A tryptophan on a helix, within reach of a neighbouring strand, is the landmark of this site on a nucleotidyltransferase domain protein from Bacteroidota. The binder is a nanobody. None of these designs has been made or assayed, so structures and binding effects alike are predictions.

Target sequence: MDRKQAIKLVKRYKKEISRLIKPTAVYLYGSYSRDEARDDSDIDVAVVINGREADWLSLSSQLWRAGWRVSSLIEPVLIDETRPSPLYDTVKRDGIAI

Starting nanobody: ELQLVESGGGLVQAGGSLTVSCAASGFEFRLFAMGWSRQAPGKERELVAGIDSQGSTSYADTVKGRFTISRDNAKNTLYLQMNSLKPEDTAMYYCARSNVAYLPYPFFKYWGQGTQVTVSG

Numbering is sequential along each chain, with no antibody scheme. The tryptophan is target W56, and the nanobody's CDR3 lies across its helix while pairing backbone to backbone with target L78 in the strand. CDR1 rests around target L87. Each variant is made from and compared with the template, the best design so far.

## Variant 1: K109->F

In CDR3, K109->F replaces a lysine that forms a salt bridge with target E75. The variant is predicted to bind far worse. No reliable placement emerges, plausibly because a bulky, neutral ring cannot pair with the glutamate.

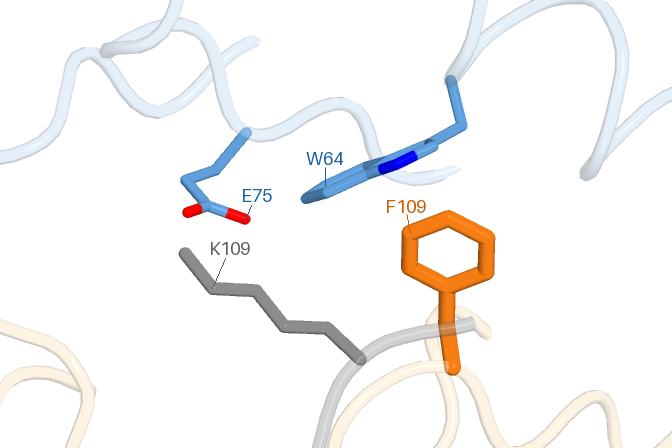
K109->F, with the old side chain in gray, the new one in orange, and target W64 and E75 in blue. The close-ups each come from a single predicted structure, whose polar contacts are dashed; the description keeps to bonds found in a majority of the models.

## Variant 2: P106->N

The CDR3 proline changed by P106->N rests against target L57 and S60. This variant scores far below the template, and its position on the target is uncertain. Proline probably supplies both a nonpolar surface and a restraint on the loop.

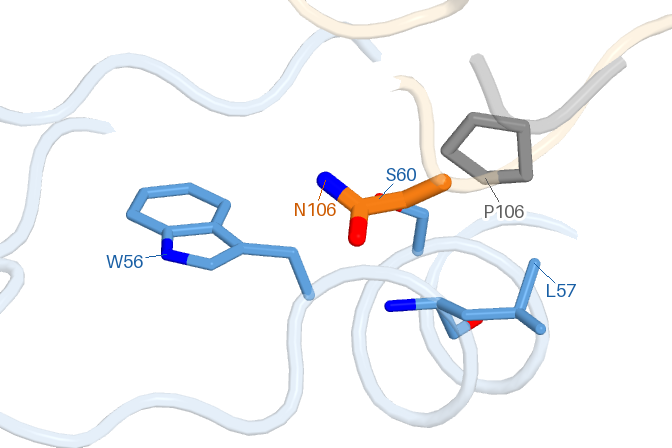
P106->N beside target W56, L57 and S60.

## Variant 3: F108->P

F108->P removes a CDR3 ring lying on target S60, S61 and W64. The result is a poorer predicted binder with no dependable docking. Proline would cover less of the helix and may also bend the loop.

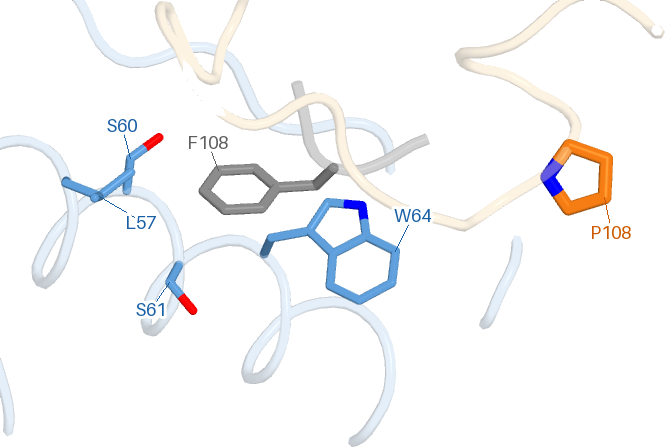
F108->P laid onto the template's pose, with target L57, S60, S61 and W64.

## Variant 4: K109->A

K109->A trims the partner of target E75 to a methyl group. The mutation is predicted to be damaging, and the complex is poorly defined. Since small and large neutral replacements both lose ground, the missing charge is the likely common cause.

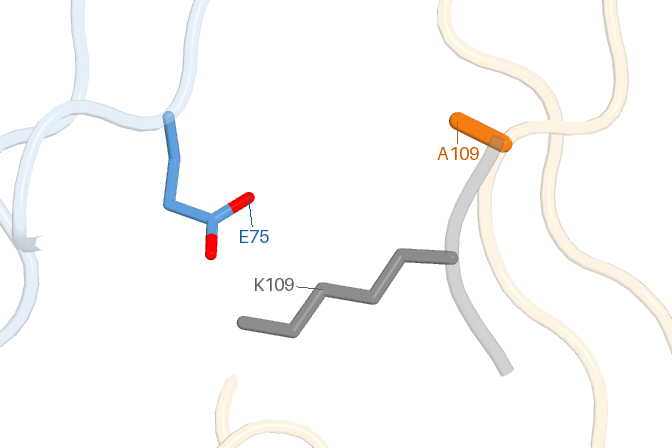
K109->A opposite target E75.

## Variant 5: Y102->K

Y102->K exchanges a CDR3 tyrosine, set against target W56, D80 and R83, for a flexible cation. It scores below the template, which is still the starting design. The lysine's contacts cannot be assigned, but this interface may need the ring's packing.

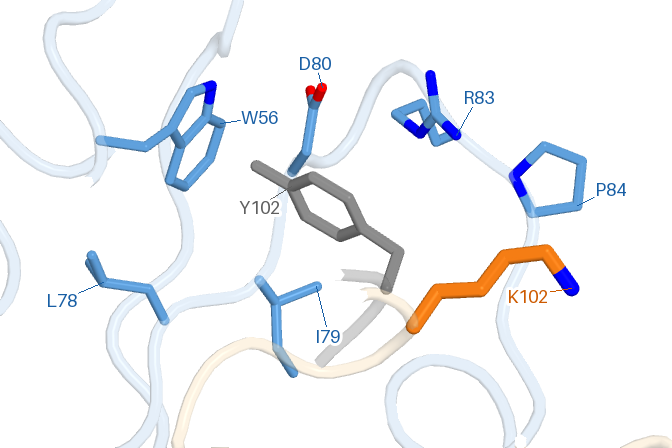
Y102->K among target W56, D80, R83 and P84.

## Variant 6: N99->M

N99->M replaces a CDR3 asparagine that hydrogen bonds to the backbone of target P76 and pairs its own backbone with target L78. The variant is a better predicted binder and becomes the template. Methionine keeps the L78 bond and nestles among target S60, L63, W64 and P76. Filling this largely nonpolar pocket seems to be worth more than the lost hydrogen bond.

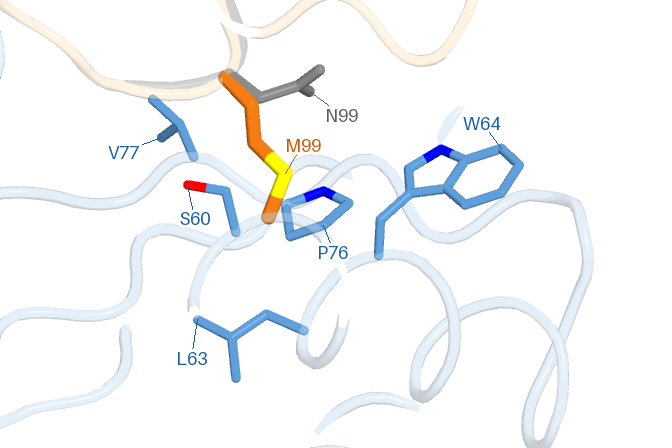
N99->M with target S60, L63, W64 and P76.

## Variant 7: M99->Y

M99->Y puts an aromatic ring where methionine meets target L63, W64 and their neighbours. Predicted binding is far worse, with no trustworthy arrangement of the chains. A rigid ring probably cannot fit the space that a slender, flexible chain fills.

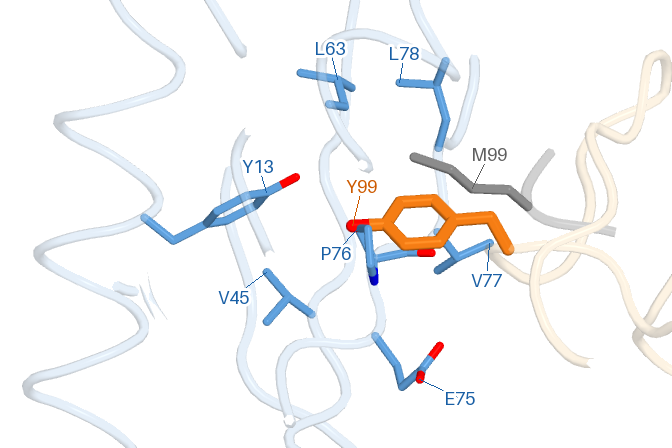
M99->Y superposed on the template's pose, near target L63, P76 and L78.

## Variant 8: P106->K

P106->K replaces the proline, which in this template leans on target L57. The mutation is predicted to be severely damaging and leaves the docking unresolved. As with asparagine, a polar residue with a freer backbone seems ill suited here.

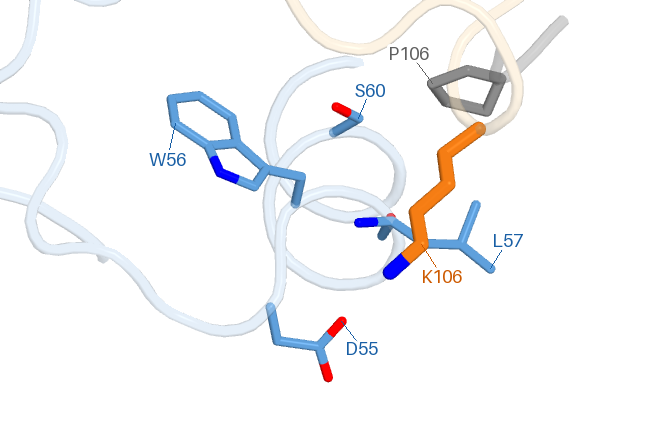
P106->K overlaid on the template's pose, with target W56, L57 and S60.

## Variant 9: L31->F

In CDR1, L31->F enlarges a leucine tucked against target P86, L87 and T90. This is a far poorer predicted binder. The nanobody adopts a different pose, in which the phenylalanine has no consistent contact with the target. The original niche may be too tight for a ring.

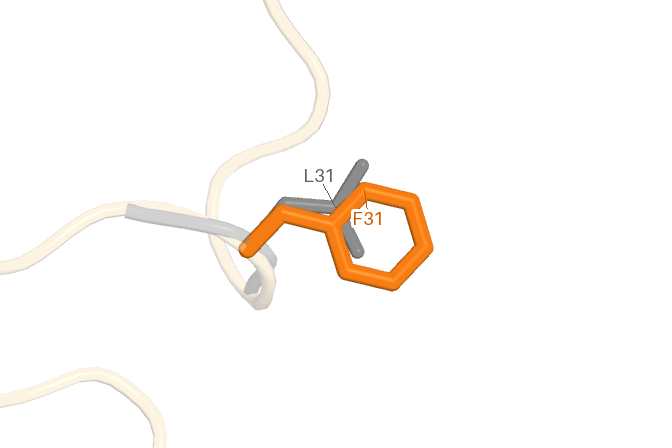
L31->F with the old binder laid onto the new pose, and no target residue near enough to draw.

## Variant 10: V100->A

V100->A shortens a CDR3 valine in contact with target W56 and L78. The variant scores far below the template and cannot be placed with confidence. Valine's branches likely fill the gap between helix and strand, which alanine would leave open.

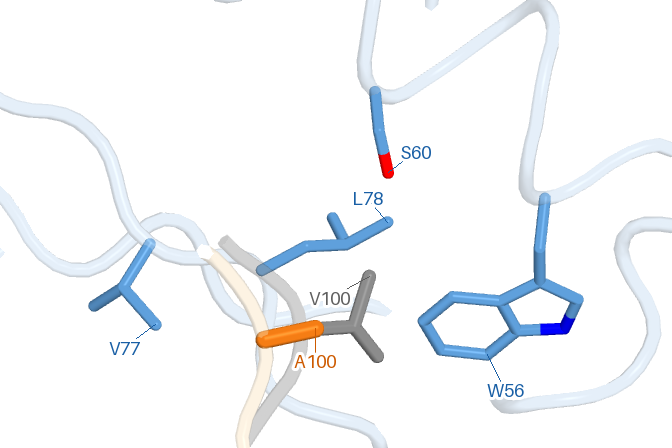
V100->A with target W56, S60, V77 and L78.

## Variant 11: L103->F

L103->F alters a CDR3 leucine sitting on target W56. The nanobody is predicted to bind much worse, and no clear binding mode appears. Aromatic rings can stack, but the geometry here may accommodate only the more compact leucine.

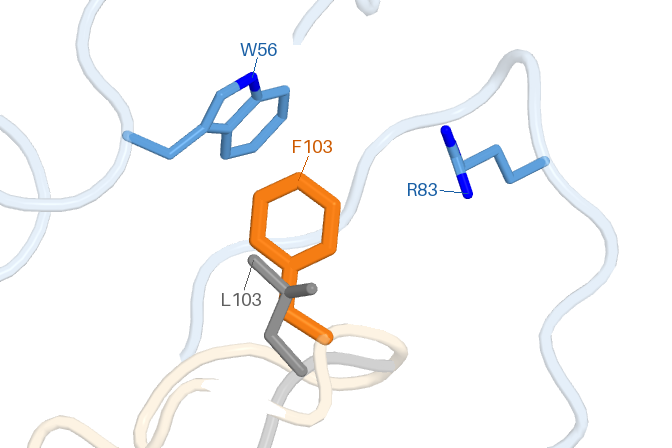
L103->F next to target W56 and R83.

## Variant 12: Y102->K

Y102->K again removes the ring from target W56, D80 and R83, now with M99 in the binder. This time it is predicted to be advantageous, and it is carried forward. The lysine only grazes target R83, P84 and S85, which does not explain the gain. The two attempts differ only at binder position 99, so perhaps methionine anchors the loop well enough to make the ring dispensable.

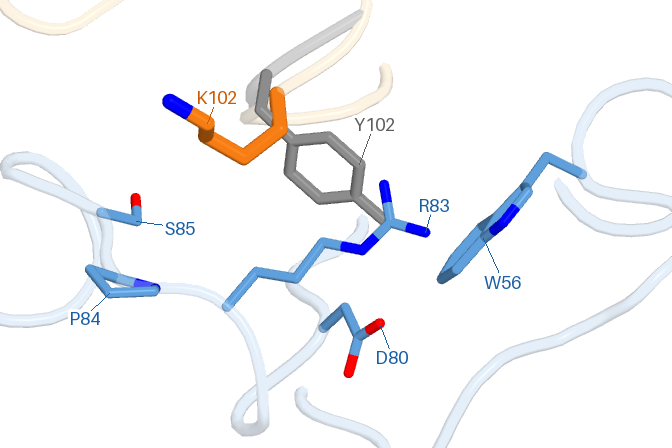
Y102->K with target W56, D80, R83, P84 and S85.

## Variant 13: R97->T

At the base of CDR3, R97->T removes an arginine that just brushes target D44. The variant scores far below the template, without a credible docked structure. So slight a contact hardly accounts for this; arginine may support the loop or complement nearby acidic residues on the target.

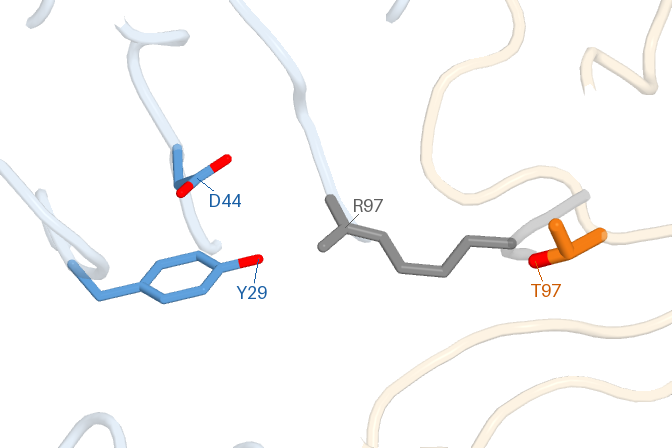
R97->T near target Y29 and D44.

## Variant 14: M99->R

M99->R brings a charge to the methionine's place among target S60, L63, W64 and P76. It gives a much poorer predicted binder whose contacts are uncertain. Burying a large, charged group in this mostly nonpolar pocket is probably too costly.

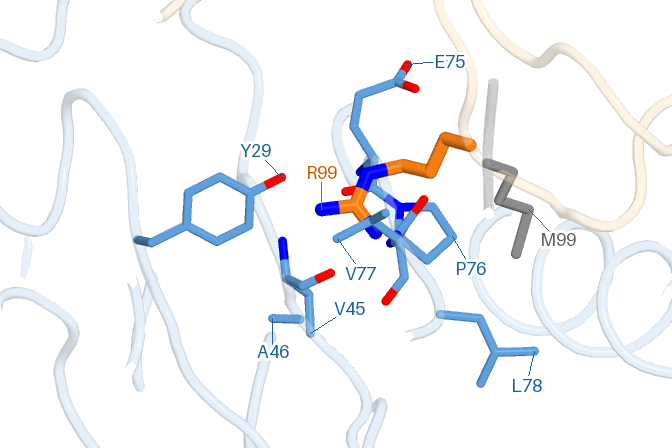
M99->R laid onto the template's pose, with target E75, P76, V77 and L78.

## Variant 15: F32->Y

F32->Y adds a hydroxyl to the CDR1 ring that touches target Y29 and L87. The mutation is predicted to be highly damaging, and the nanobody finds no convincing position. The hydroxyl may lack room or a hydrogen-bonding partner.

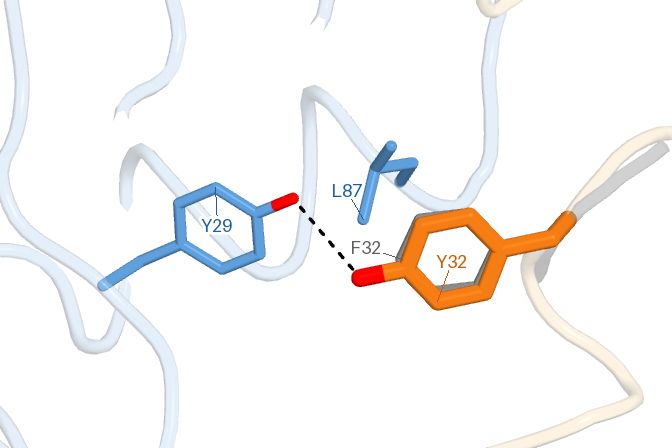
F32->Y beside target Y29 and L87.

## Variant 16: K102->N

K102->N puts a short amide in place of the lysine that skims target R83, P84 and S85. The variant is predicted to bind far better and becomes the template. Asparagine hydrogen bonds to the backbone of target D80, R83 and P84 and fits against D80 and S85. Its amide, both donor and acceptor, likely matches this loop better than lysine or tyrosine does.

Elsewhere, binder R97 gains a salt bridge with target E75, while binder F32 and M99 gain packing against target V77 and L78, respectively. Binder A101 loses contact with target I79, as does binder F108 with target S60 and S61.

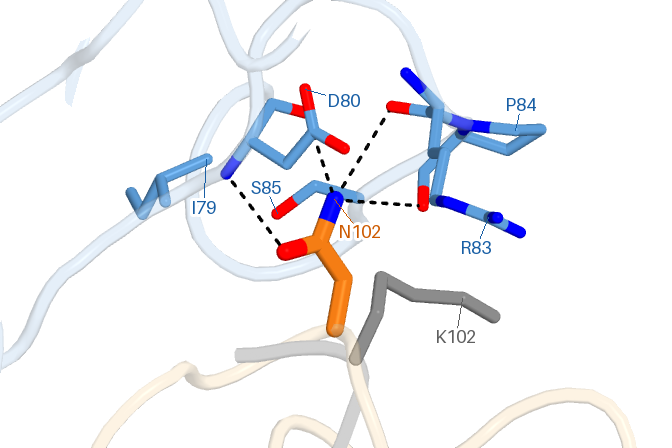
K102->N with target D80, R83, P84 and S85.

## What the target wants

The best design carries N99->M and Y102->N, the latter reached by way of lysine. It is a far better predicted binder than the start, with a confidently modelled interface.

Final nanobody: ELQLVESGGGLVQAGGSLTVSCAASGFEFRLFAMGWSRQAPGKERELVAGIDSQGSTSYADTVKGRFTISRDNAKNTLYLQMNSLKPEDTAMYYCARSMVANLPYPFFKYWGQGTQVTVSG

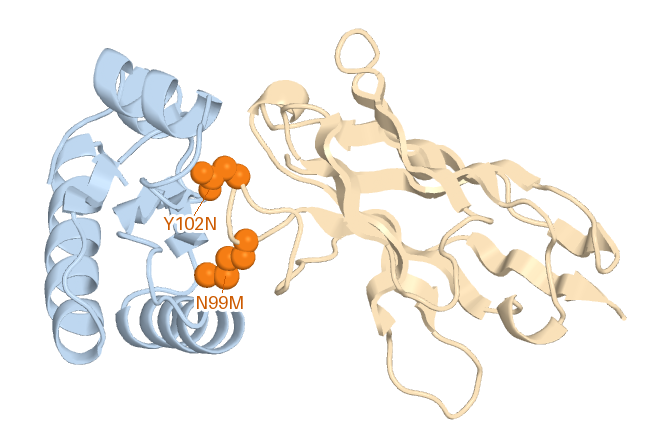
The whole final complex, with the target in pale blue, the binder in pale orange, and side chains that differ from the start as orange spheres.

The predictions favor a CDR3 that pairs with the backbone of target L78 through binder positions 99 and 101. Position 99 does best with a flexible, nonpolar chain reaching target L63 and W64, and position 102 with a short amide that bonds to the backbone around target R83.

Around these, the predictions favor keeping binder V100, L103 and P106 as a close-fitting hydrophobic cover for target W56, and binder L31 and F32 against target L87. Binder F107, never mutated, lies farther along the W56 helix. Positive side chains at binder positions 97 and 109 complement target E75.

The changes to avoid in the binder, on these predictions, are rings at 31, 99 or 103, arginine at 99, a hydroxyl at 32, a smaller residue at 100, polar replacements for P106, proline at 108, and loss of either positive charge. Context also matters: as lysine at 102 shows, a mutation can reverse its predicted effect once another part of the loop changes.